Student: The target is a Mur ligase C-terminal domain-containing protein from Planctomycetota: MTMSTTLSMKAAPVSECGTRRSLRPRLMPAPGATLLVAPHSTPVEAEAALEALRSFRATGRRVVWCDASELADSPHVDLHAWGARIVEDGAADALIVSGHGARELAMAARDAGLAVGRVVVCSDDPTARNLLNDSLVPGDTVLALGISNTSCDKLAERLASRFEVESVAA

The starting binder is an antibody Fv: VH: EVQLVQSGAEVKKPGSSVKVSCKASGGSISDYSISWVRQAPGQGLEWMGAIWHLYGYTNYAQKFQGRVTITADESTSTAYMELSSLRSEDTAVYYCARSGDEHLYFDYWGQGTLVTVSS VL: NFMLTQPHSVSESPGKTVTISCTRSSGRRVSGVIQWYQQRPGSAPTTVIYESNKRASGVPDRFSGSIDSSSNSASLTISGLKTEDEADYYCQSDQLFTVIYIFGGGTKLTVL

Backbone model:
């Protein structure tokens, strides 16, 4: 990103669009679930995202969909502590996690109290999306932490297709 | 390097019980879950249940609830499956299979244990 | 609970391609995570595909897996068939929150 006093009319780079980058996740309603989208997961952003998840007035389960890589690669990060924070600070009922550090985060979430079967490590985002599409029900809230906007859009599209078919068949 | 070695074949009478062992090498049994899967002659694979020893958790398929007990002994890295009130329909090869606690698939299988239930 | 349905048998000639389907019985689309296992006669099963489309270590690249949302099925595809591929093939799925594993009924592949 560069800022110049000599205007070329618009120079704000995209990731630094966040010269005002909000720490709050973006709200994305979808059929069958509400998504809170936080595509960056530095420690500061992850903290804000978990607070948003806890504070959100969920009518059902709180699910964290996480790519652990950015946290794992951040300096001085204790992934075991972050797995506990997902459960405690985010009030998460389930964790689906991928990326570098996913196993350590998952083990920590289980150690912090998530039941067996509520923590899943996936190899990649498409696998996680397949699992979420099959498992989510109306009222669920999903925090997509370190997950791209494109990946979230793909999940929202699948959920829309799934719930349209299911409500017609009913 | 990772091996699941099961106990030998057994012949049992109807109404009795059988206990099959599955010894894991290459790590603590607490690092993994152990499932039991059976296969009757000429039939398909049927999941019976699993143990997540680190978490003190077991789960069983509804069909076997009340007749199957799965346990583990960390000191010997061995899981056990006990099936009670045996019937001739329980004649099958019984496999143990391992997965990571977070994994969705079985990465290693035992060699199988034939249990024959006959009068 | 749901069932996974597979064709009982399929056959094809060496060098050809076969596809084995796996369909969920509950009317819900097959959108979860599907594994595929191969079992040769007298042997324990081995994993060929995990997480729907990833090959296990040592599995030839002529084995592939997919989920077809339009036909509501998962598929195992074996190209360049060899006689050594003759085996039973099982799909398997699980569900988040219920902690159960479901196998399909199995498909016997014959290579003529």
């Amino acid at each position: 990103m560069t800022m110049s006093t000599t205007l070329s009319m618009k120079a704000a780079p995209v990731s630094e669009c966040g010269t005002r980058r909000s720490l709050r996740p973006r709200l994305m309603p979808a059929p069958g679930a509400t998504l809170l989208v936080a595509p960056h997961s530095t420690p500061v952003e992850a903290e804000a995202a978990l607070e948003a998840l806890r504070s959100f007035r969920a009518t059902g389960r709180r699910v964290v969909w996480c790519d652990a890589s950015e946290l794992a690669d951040s300096p001085h990060v204790d992934l075991h502590a972050w797995g506990a924070r997902i459960v405690e600070d985010g009030a998460a009922d389930a964790l689906i996690v991928s990326g570098h550090g996913a196993r350590e985060l998952a083990m920590a979430a289980r150690d912090a109290g998530l039941a067996v079967g509520r923590v899943v490590v996936c190899s990649d985002d498409p696998t996680a999306r397949n699992l979420l599409n099959d498992s989510l029900v109306p009222g669920d809230t999903v925090l997509a932490l370190g997950i791209s906007n494109t990946s979230c859009d793909k999940l929202a599209e699948r959920l829309a297709s799934r719930f349209e078919v299911e409500s017609v068949a009913a | 390097e990772v091996q699941l070695v099961q106990s030998g074949a057994e012949v049992k009478k109807p109404g009795s019980s059988v206990k099959v062992s599955c010894k894991a090498s290459g790590g603590s049994i607490s690092d993994y879950s152990i499932s039991w899967v059976r296969q009757a002659p000429g039939q398909g694979l049927e999941w019976m249940g699993a143990i997540w020893h680190l978490y003190g958790y077991t789960n069983y398929a509804q069909k076997f609830q009340g007749r199957v007990t799965i346990t583990a002994d960390e000191s010997t890295s061995t899981a056990y499956m006990e099936l009670s009130s045996l019937r001739s329909e329980d004649t099958a090869v019984y496999y143990c299979a391992r997965s990571g606690d977070e994994h969705l698939y079985f990465d290693y299988w035992g060699q199988g244990t034939l249990v024959t239930v006959s009068s | 609970n749901f069932m996974l349905t597979q064709p009982h048998s399929v056959s094809e000639s060496p060098g050809k391609t076969v596809t084995i389907s796996c369909t969920r019985s509950s009317g819900r689309r097959v959108s979860g995570v599907i594994q595929w296992y191969q079992q040769r006669p007298g042997s324990a099963p081995t994993t060929v595909i995990y997480e729907s489309n990833k090959r296990a270590s040592g599995v030839p690249d002529r084995f592939s897996g997919s989920i077809d949302s339009s036909s509501n099925s998962a598929s195992l595809t074996i190209s360049g068939l060899k006689t050594e591929d003759e085996a039973d093939y099982y799909c398997q799925s699980d569900q988040l929150f219920t902690v159960i594993y479901i196998f399909g009924g199995g498909t016997k592949l014959t290579v003529l």

What is the site like?

Tutor: It spans helices, strands and loops, mixing hydrophobic and charged side chains. Every structure and binding effect here is computed rather than measured. Numbering runs sequentially along each chain; binder residues are marked heavy or light, and the rest are the target's.

Student: True or false: the first step, heavy E102K in CDR-H3, weakens binding.

Tutor: True, in the prediction. Acid becomes base, but neither version has a reliable placement on the target, so contacts cannot say why.

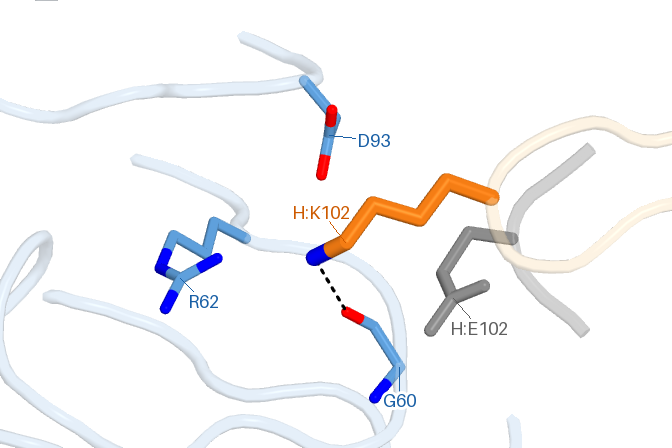
Heavy E102K near target G60, R62 and D93, with the old binder overlaid on the new pose (old side chain gray, new orange, target blue). Dashes in these pictures mark polar contacts in a single prediction; the discussion ignores those that don't recur across predictions.

Student: Would light G32A in CDR-L1 bind better or worse?

Tutor: Worse, as modelled. Alanine restricts the backbone more than glycine, though the pose is too uncertain to blame that.

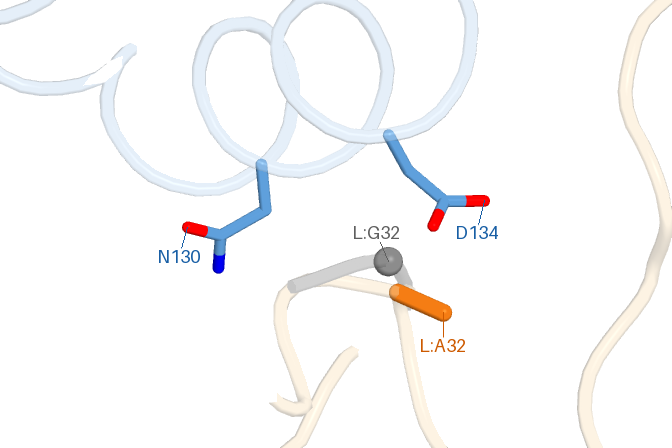
Light G32A with target N130 and D134.

Student: Which way do heavy Y55V and Y57R, together in CDR-H2, shift affinity?

Tutor: Downward, by prediction. Two aromatic rings go at once, and with no trustworthy pose, neither edit can be singled out.

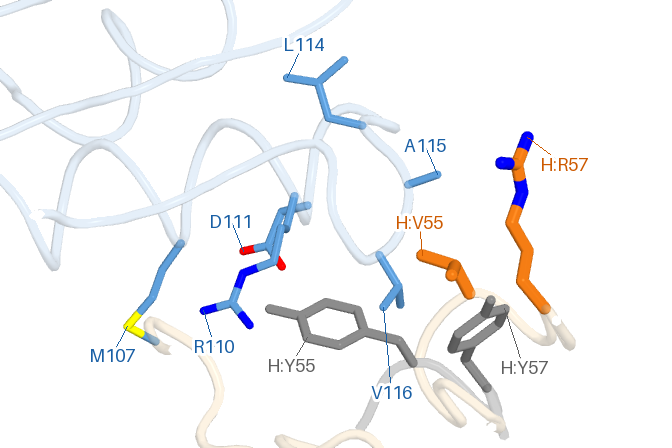
Heavy Y55V and Y57R with target R110, D111 and V116.

Student: True or false: light L96S in CDR-L3 loosens binding.

Tutor: True, as computed. A hydrophobic side chain becomes small and polar, but its contacts are unresolved.

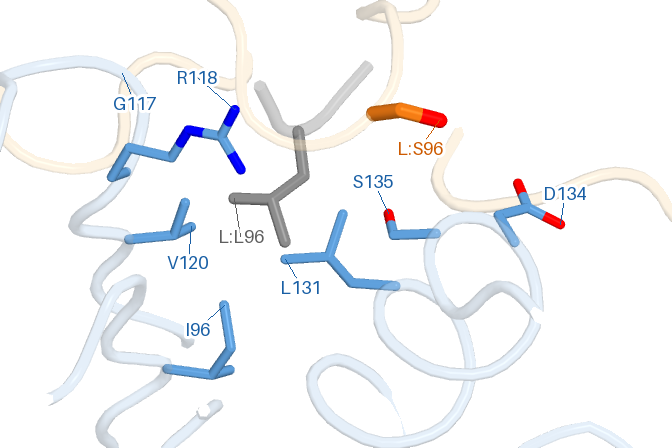
Light L96S with target R118, L131 and S135.

Student: Is heavy Y55E better or worse?

Tutor: Predicted binding is worse. Both variants lacking this tyrosine fall behind, hinting that its ring is useful, though no dependable structure shows how.

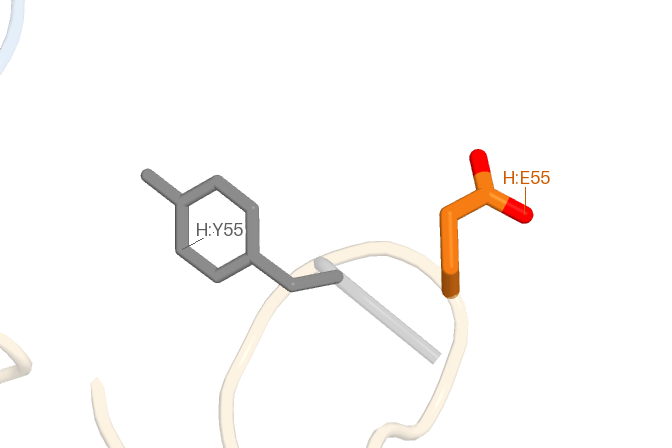
Heavy Y55E, with the old binder overlaid on the new pose.

Student: Where do heavy Y57K and light L96V take affinity?

Tutor: Expected affinity drops. A ring becomes a flexible cation and leucine shortens; their effects cannot be separated, and the placement remains unsure.

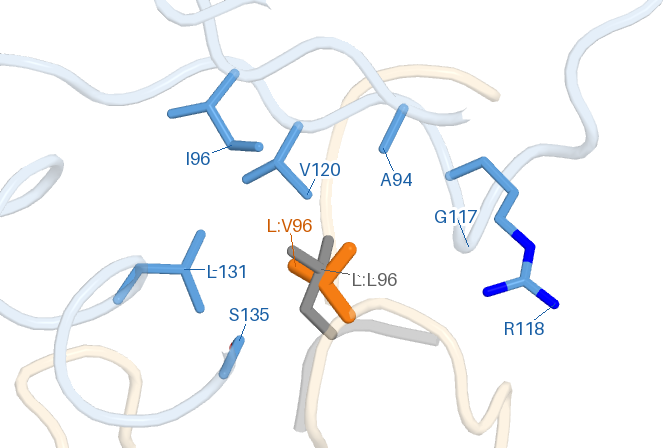
Light L96V with target I96, L131 and S135.

Student: True or false: light L96Y binds less tightly.

Tutor: True, as predicted. Serine and tyrosine each trail leucine, suggesting a medium aliphatic side chain suits this position, without firm contacts to confirm it.

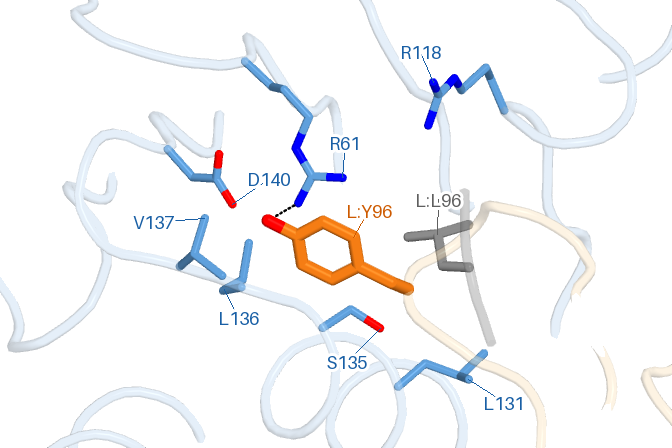
Light L96Y with target R61, R118 and S135.

Student: Would heavy W52I in CDR-H2 help or hurt?

Tutor: It hurts modelled binding. Losing the broad indole surface may matter, but the pose is unsettled. The start remains the running best.

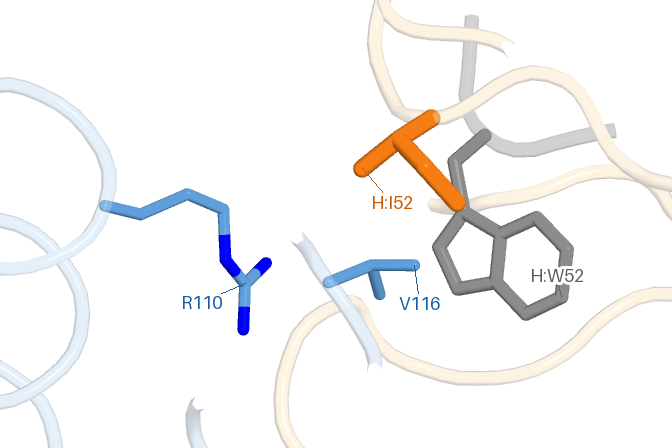
Heavy W52I with target R110 and V116.

Student: Which way does heavy E102S move affinity?

Tutor: Sharply upward, in the prediction. The complex now has a credible pose, with heavy S102 against the strand residue V121. Since both glutamate and lysine do worse, this spot probably needs something small and uncharged. This becomes the running best.

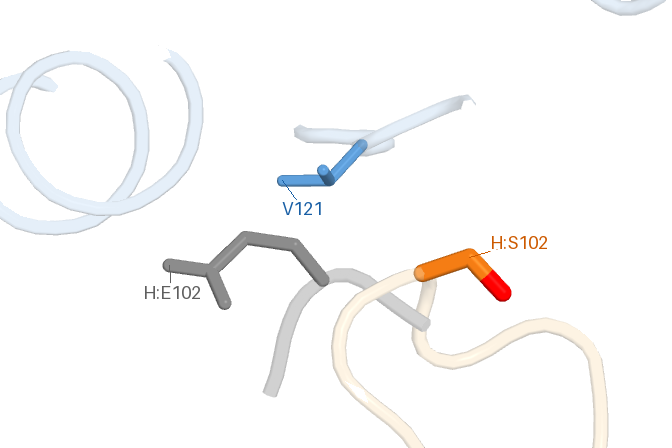
Heavy E102S with target V121, the old binder overlaid on the new pose.

Student: True or false: adding heavy H103I and light S31I weakens binding.

Tutor: False; predicted binding tightens, and both are kept. Heavy H103 hydrogen-bonds to R110, whereas isoleucine rests against G117 and V120. In CDR-L1, light S31 gives up a hydrogen bond to D134, and its replacement finds no lasting partner. Hydrophobic packing at V120 is a plausible cause, but neither edit is tested alone.

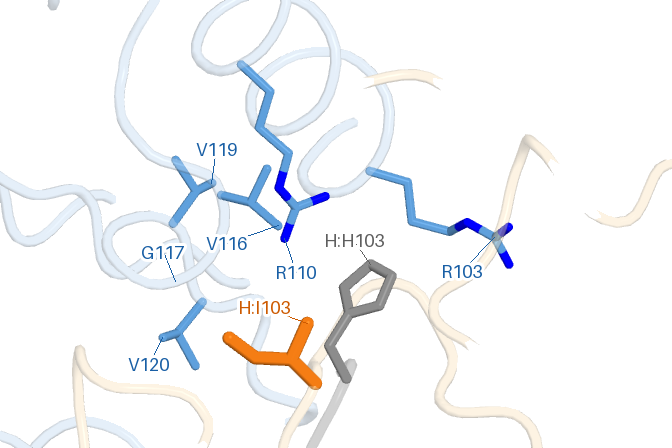
Heavy H103I with target R110, G117 and V120.

Student: Would light R29F in CDR-L1 bind better or worse than the running best?

Tutor: Neither; it is predicted to be about the same. Arginine hydrogen-bonds to the D134 backbone but sits near the like-charged R162. Phenylalanine lies against R162 instead, while light F97 loses touch with S135. Relieved repulsion may offset the lost contacts. Arginine stays.

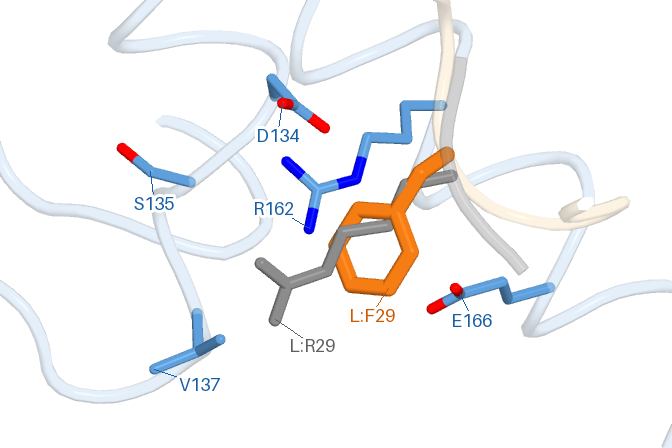
Light R29F with target D134, S135 and R162.

Student: How does light V99E in CDR-L3 shift affinity?

Tutor: Upward, as computed. Valine touches only G117; glutamate keeps that contact and reaches R118, forming a salt bridge that likely explains the gain. Elsewhere, light R28 meets R162 and light V33 meets T127 and N130, while light L96 and light F97 leave S135, and the latter also leaves I96. The edit carries forward.

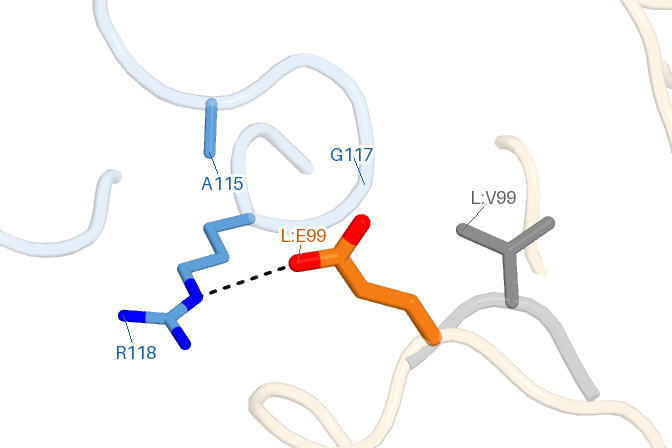
Light V99E with target G117 and R118.

Student: True or false: heavy Y32E with light R29V binds less tightly.

Tutor: True, and the predicted loss is large. Beforehand, heavy Y32 in CDR-H1 has no consistent target contact, and light R29 now lies against A169. Afterward, the binder cannot be placed reliably. The tyrosine might support the loops, but the contacts don't show which edit is responsible. Neither is kept.

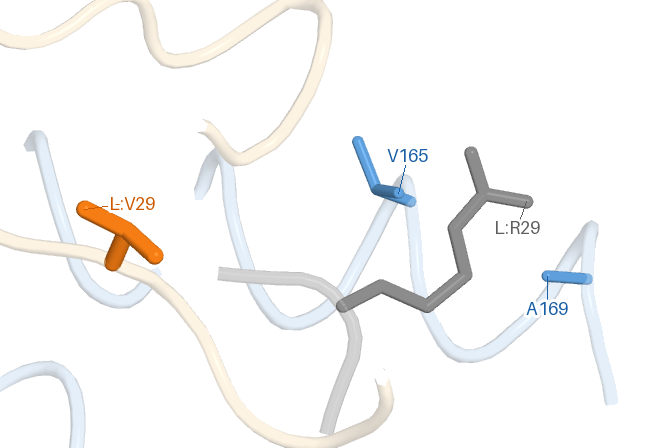
Light R29V with target V165 and A169, the variant overlaid on the earlier pose.

Student: Is heavy L104F in CDR-H3 better or worse?

Tutor: Worse for modelled binding. Leucine nestles against V120 and L131; phenylalanine touches both and adds C122. Extra contact therefore need not help, and perhaps the rigid ring fits this hydrophobic patch less well. Leucine stays.

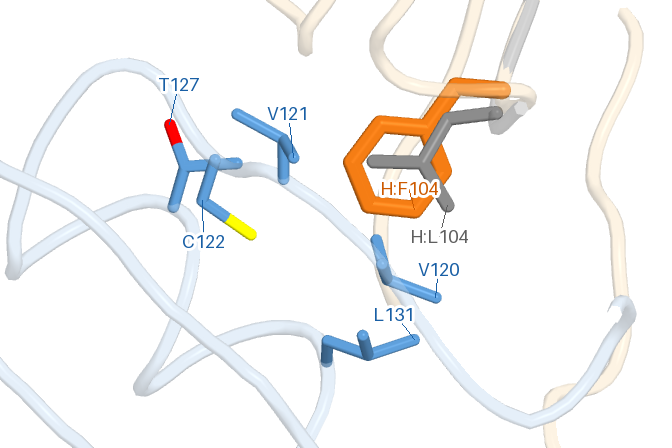
Heavy L104F with target V120, C122 and L131.

Student: In which direction does light D94Y in CDR-L3 move affinity?

Tutor: Expected affinity rises. Aspartate only grazes L131 and D134, whereas tyrosine hydrogen-bonds to the G117 backbone. Longer reach and removing an acid near D134 may both help. Heavy S102 gains a hydrogen bond to the V121 backbone, light R29 meets E166, and light V30 meets N133. Light L96 loses A94, L131 and its backbone hydrogen bond to S135. This becomes the running best.

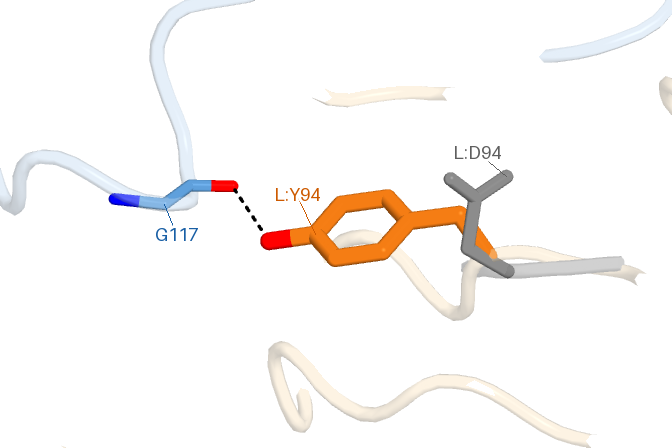
Light D94Y with target G117.

Student: True or false: heavy D101F in CDR-H3 weakens binding.

Tutor: False; predicted binding is roughly equal. Aspartate forms a salt bridge with R103. Phenylalanine spreads across R103, A106, M107 and V121, its backbone hydrogen-bonding to R110, while heavy S102 now bonds to V121 backbone to backbone. Packing seems to repay the lost charge pair and no more, so aspartate stays.

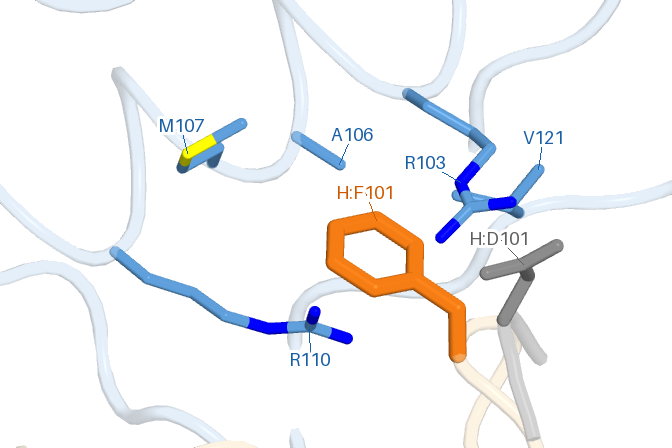
Heavy D101F with target R103, M107, R110 and V121.

Student: Which design is best overall?

Tutor: The one carrying heavy E102S and H103I with light S31I, V99E and D94Y, predicted to bind far better than the start: VH: EVQLVQSGAEVKKPGSSVKVSCKASGGSISDYSISWVRQAPGQGLEWMGAIWHLYGYTNYAQKFQGRVTITADESTSTAYMELSSLRSEDTAVYYCARSGDSILYFDYWGQGTLVTVSS VL: NFMLTQPHSVSESPGKTVTISCTRSSGRRVIGVIQWYQQRPGSAPTTVIYESNKRASGVPDRFSGSIDSSSNSASLTISGLKTEDEADYYCQSYQLFTEIYIFGGGTKLTVL

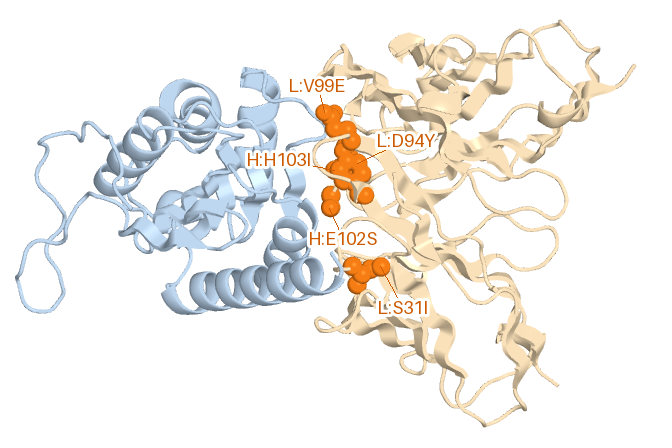
The whole final complex, target pale blue and binder pale orange, with side chains that differ from the start as orange spheres.

Student: What does this target want from a binder?

Tutor: The predictions favor a small serine at heavy 102, bonding to the V121 backbone, followed by aliphatic heavy I103 and heavy L104 over the V120 patch. Aromatic heavy W52, heavy Y55 and heavy Y57 cover V116, while hydrophobic light L96 and light F97 lie against R118 and S135. Light Y94 supplies a hydrogen bond to G117.

Around these, they favor complementary charges: light E99 with R118, light R24 with D134, light K54 with D124, and heavy D101 with R103, although phenylalanine does about as well there.

They disfavor long charged residues at heavy 102, phenylalanine at heavy 104, the tested replacements for light L96 and the CDR-H2 aromatics, and pairing heavy Y32E with light R29V.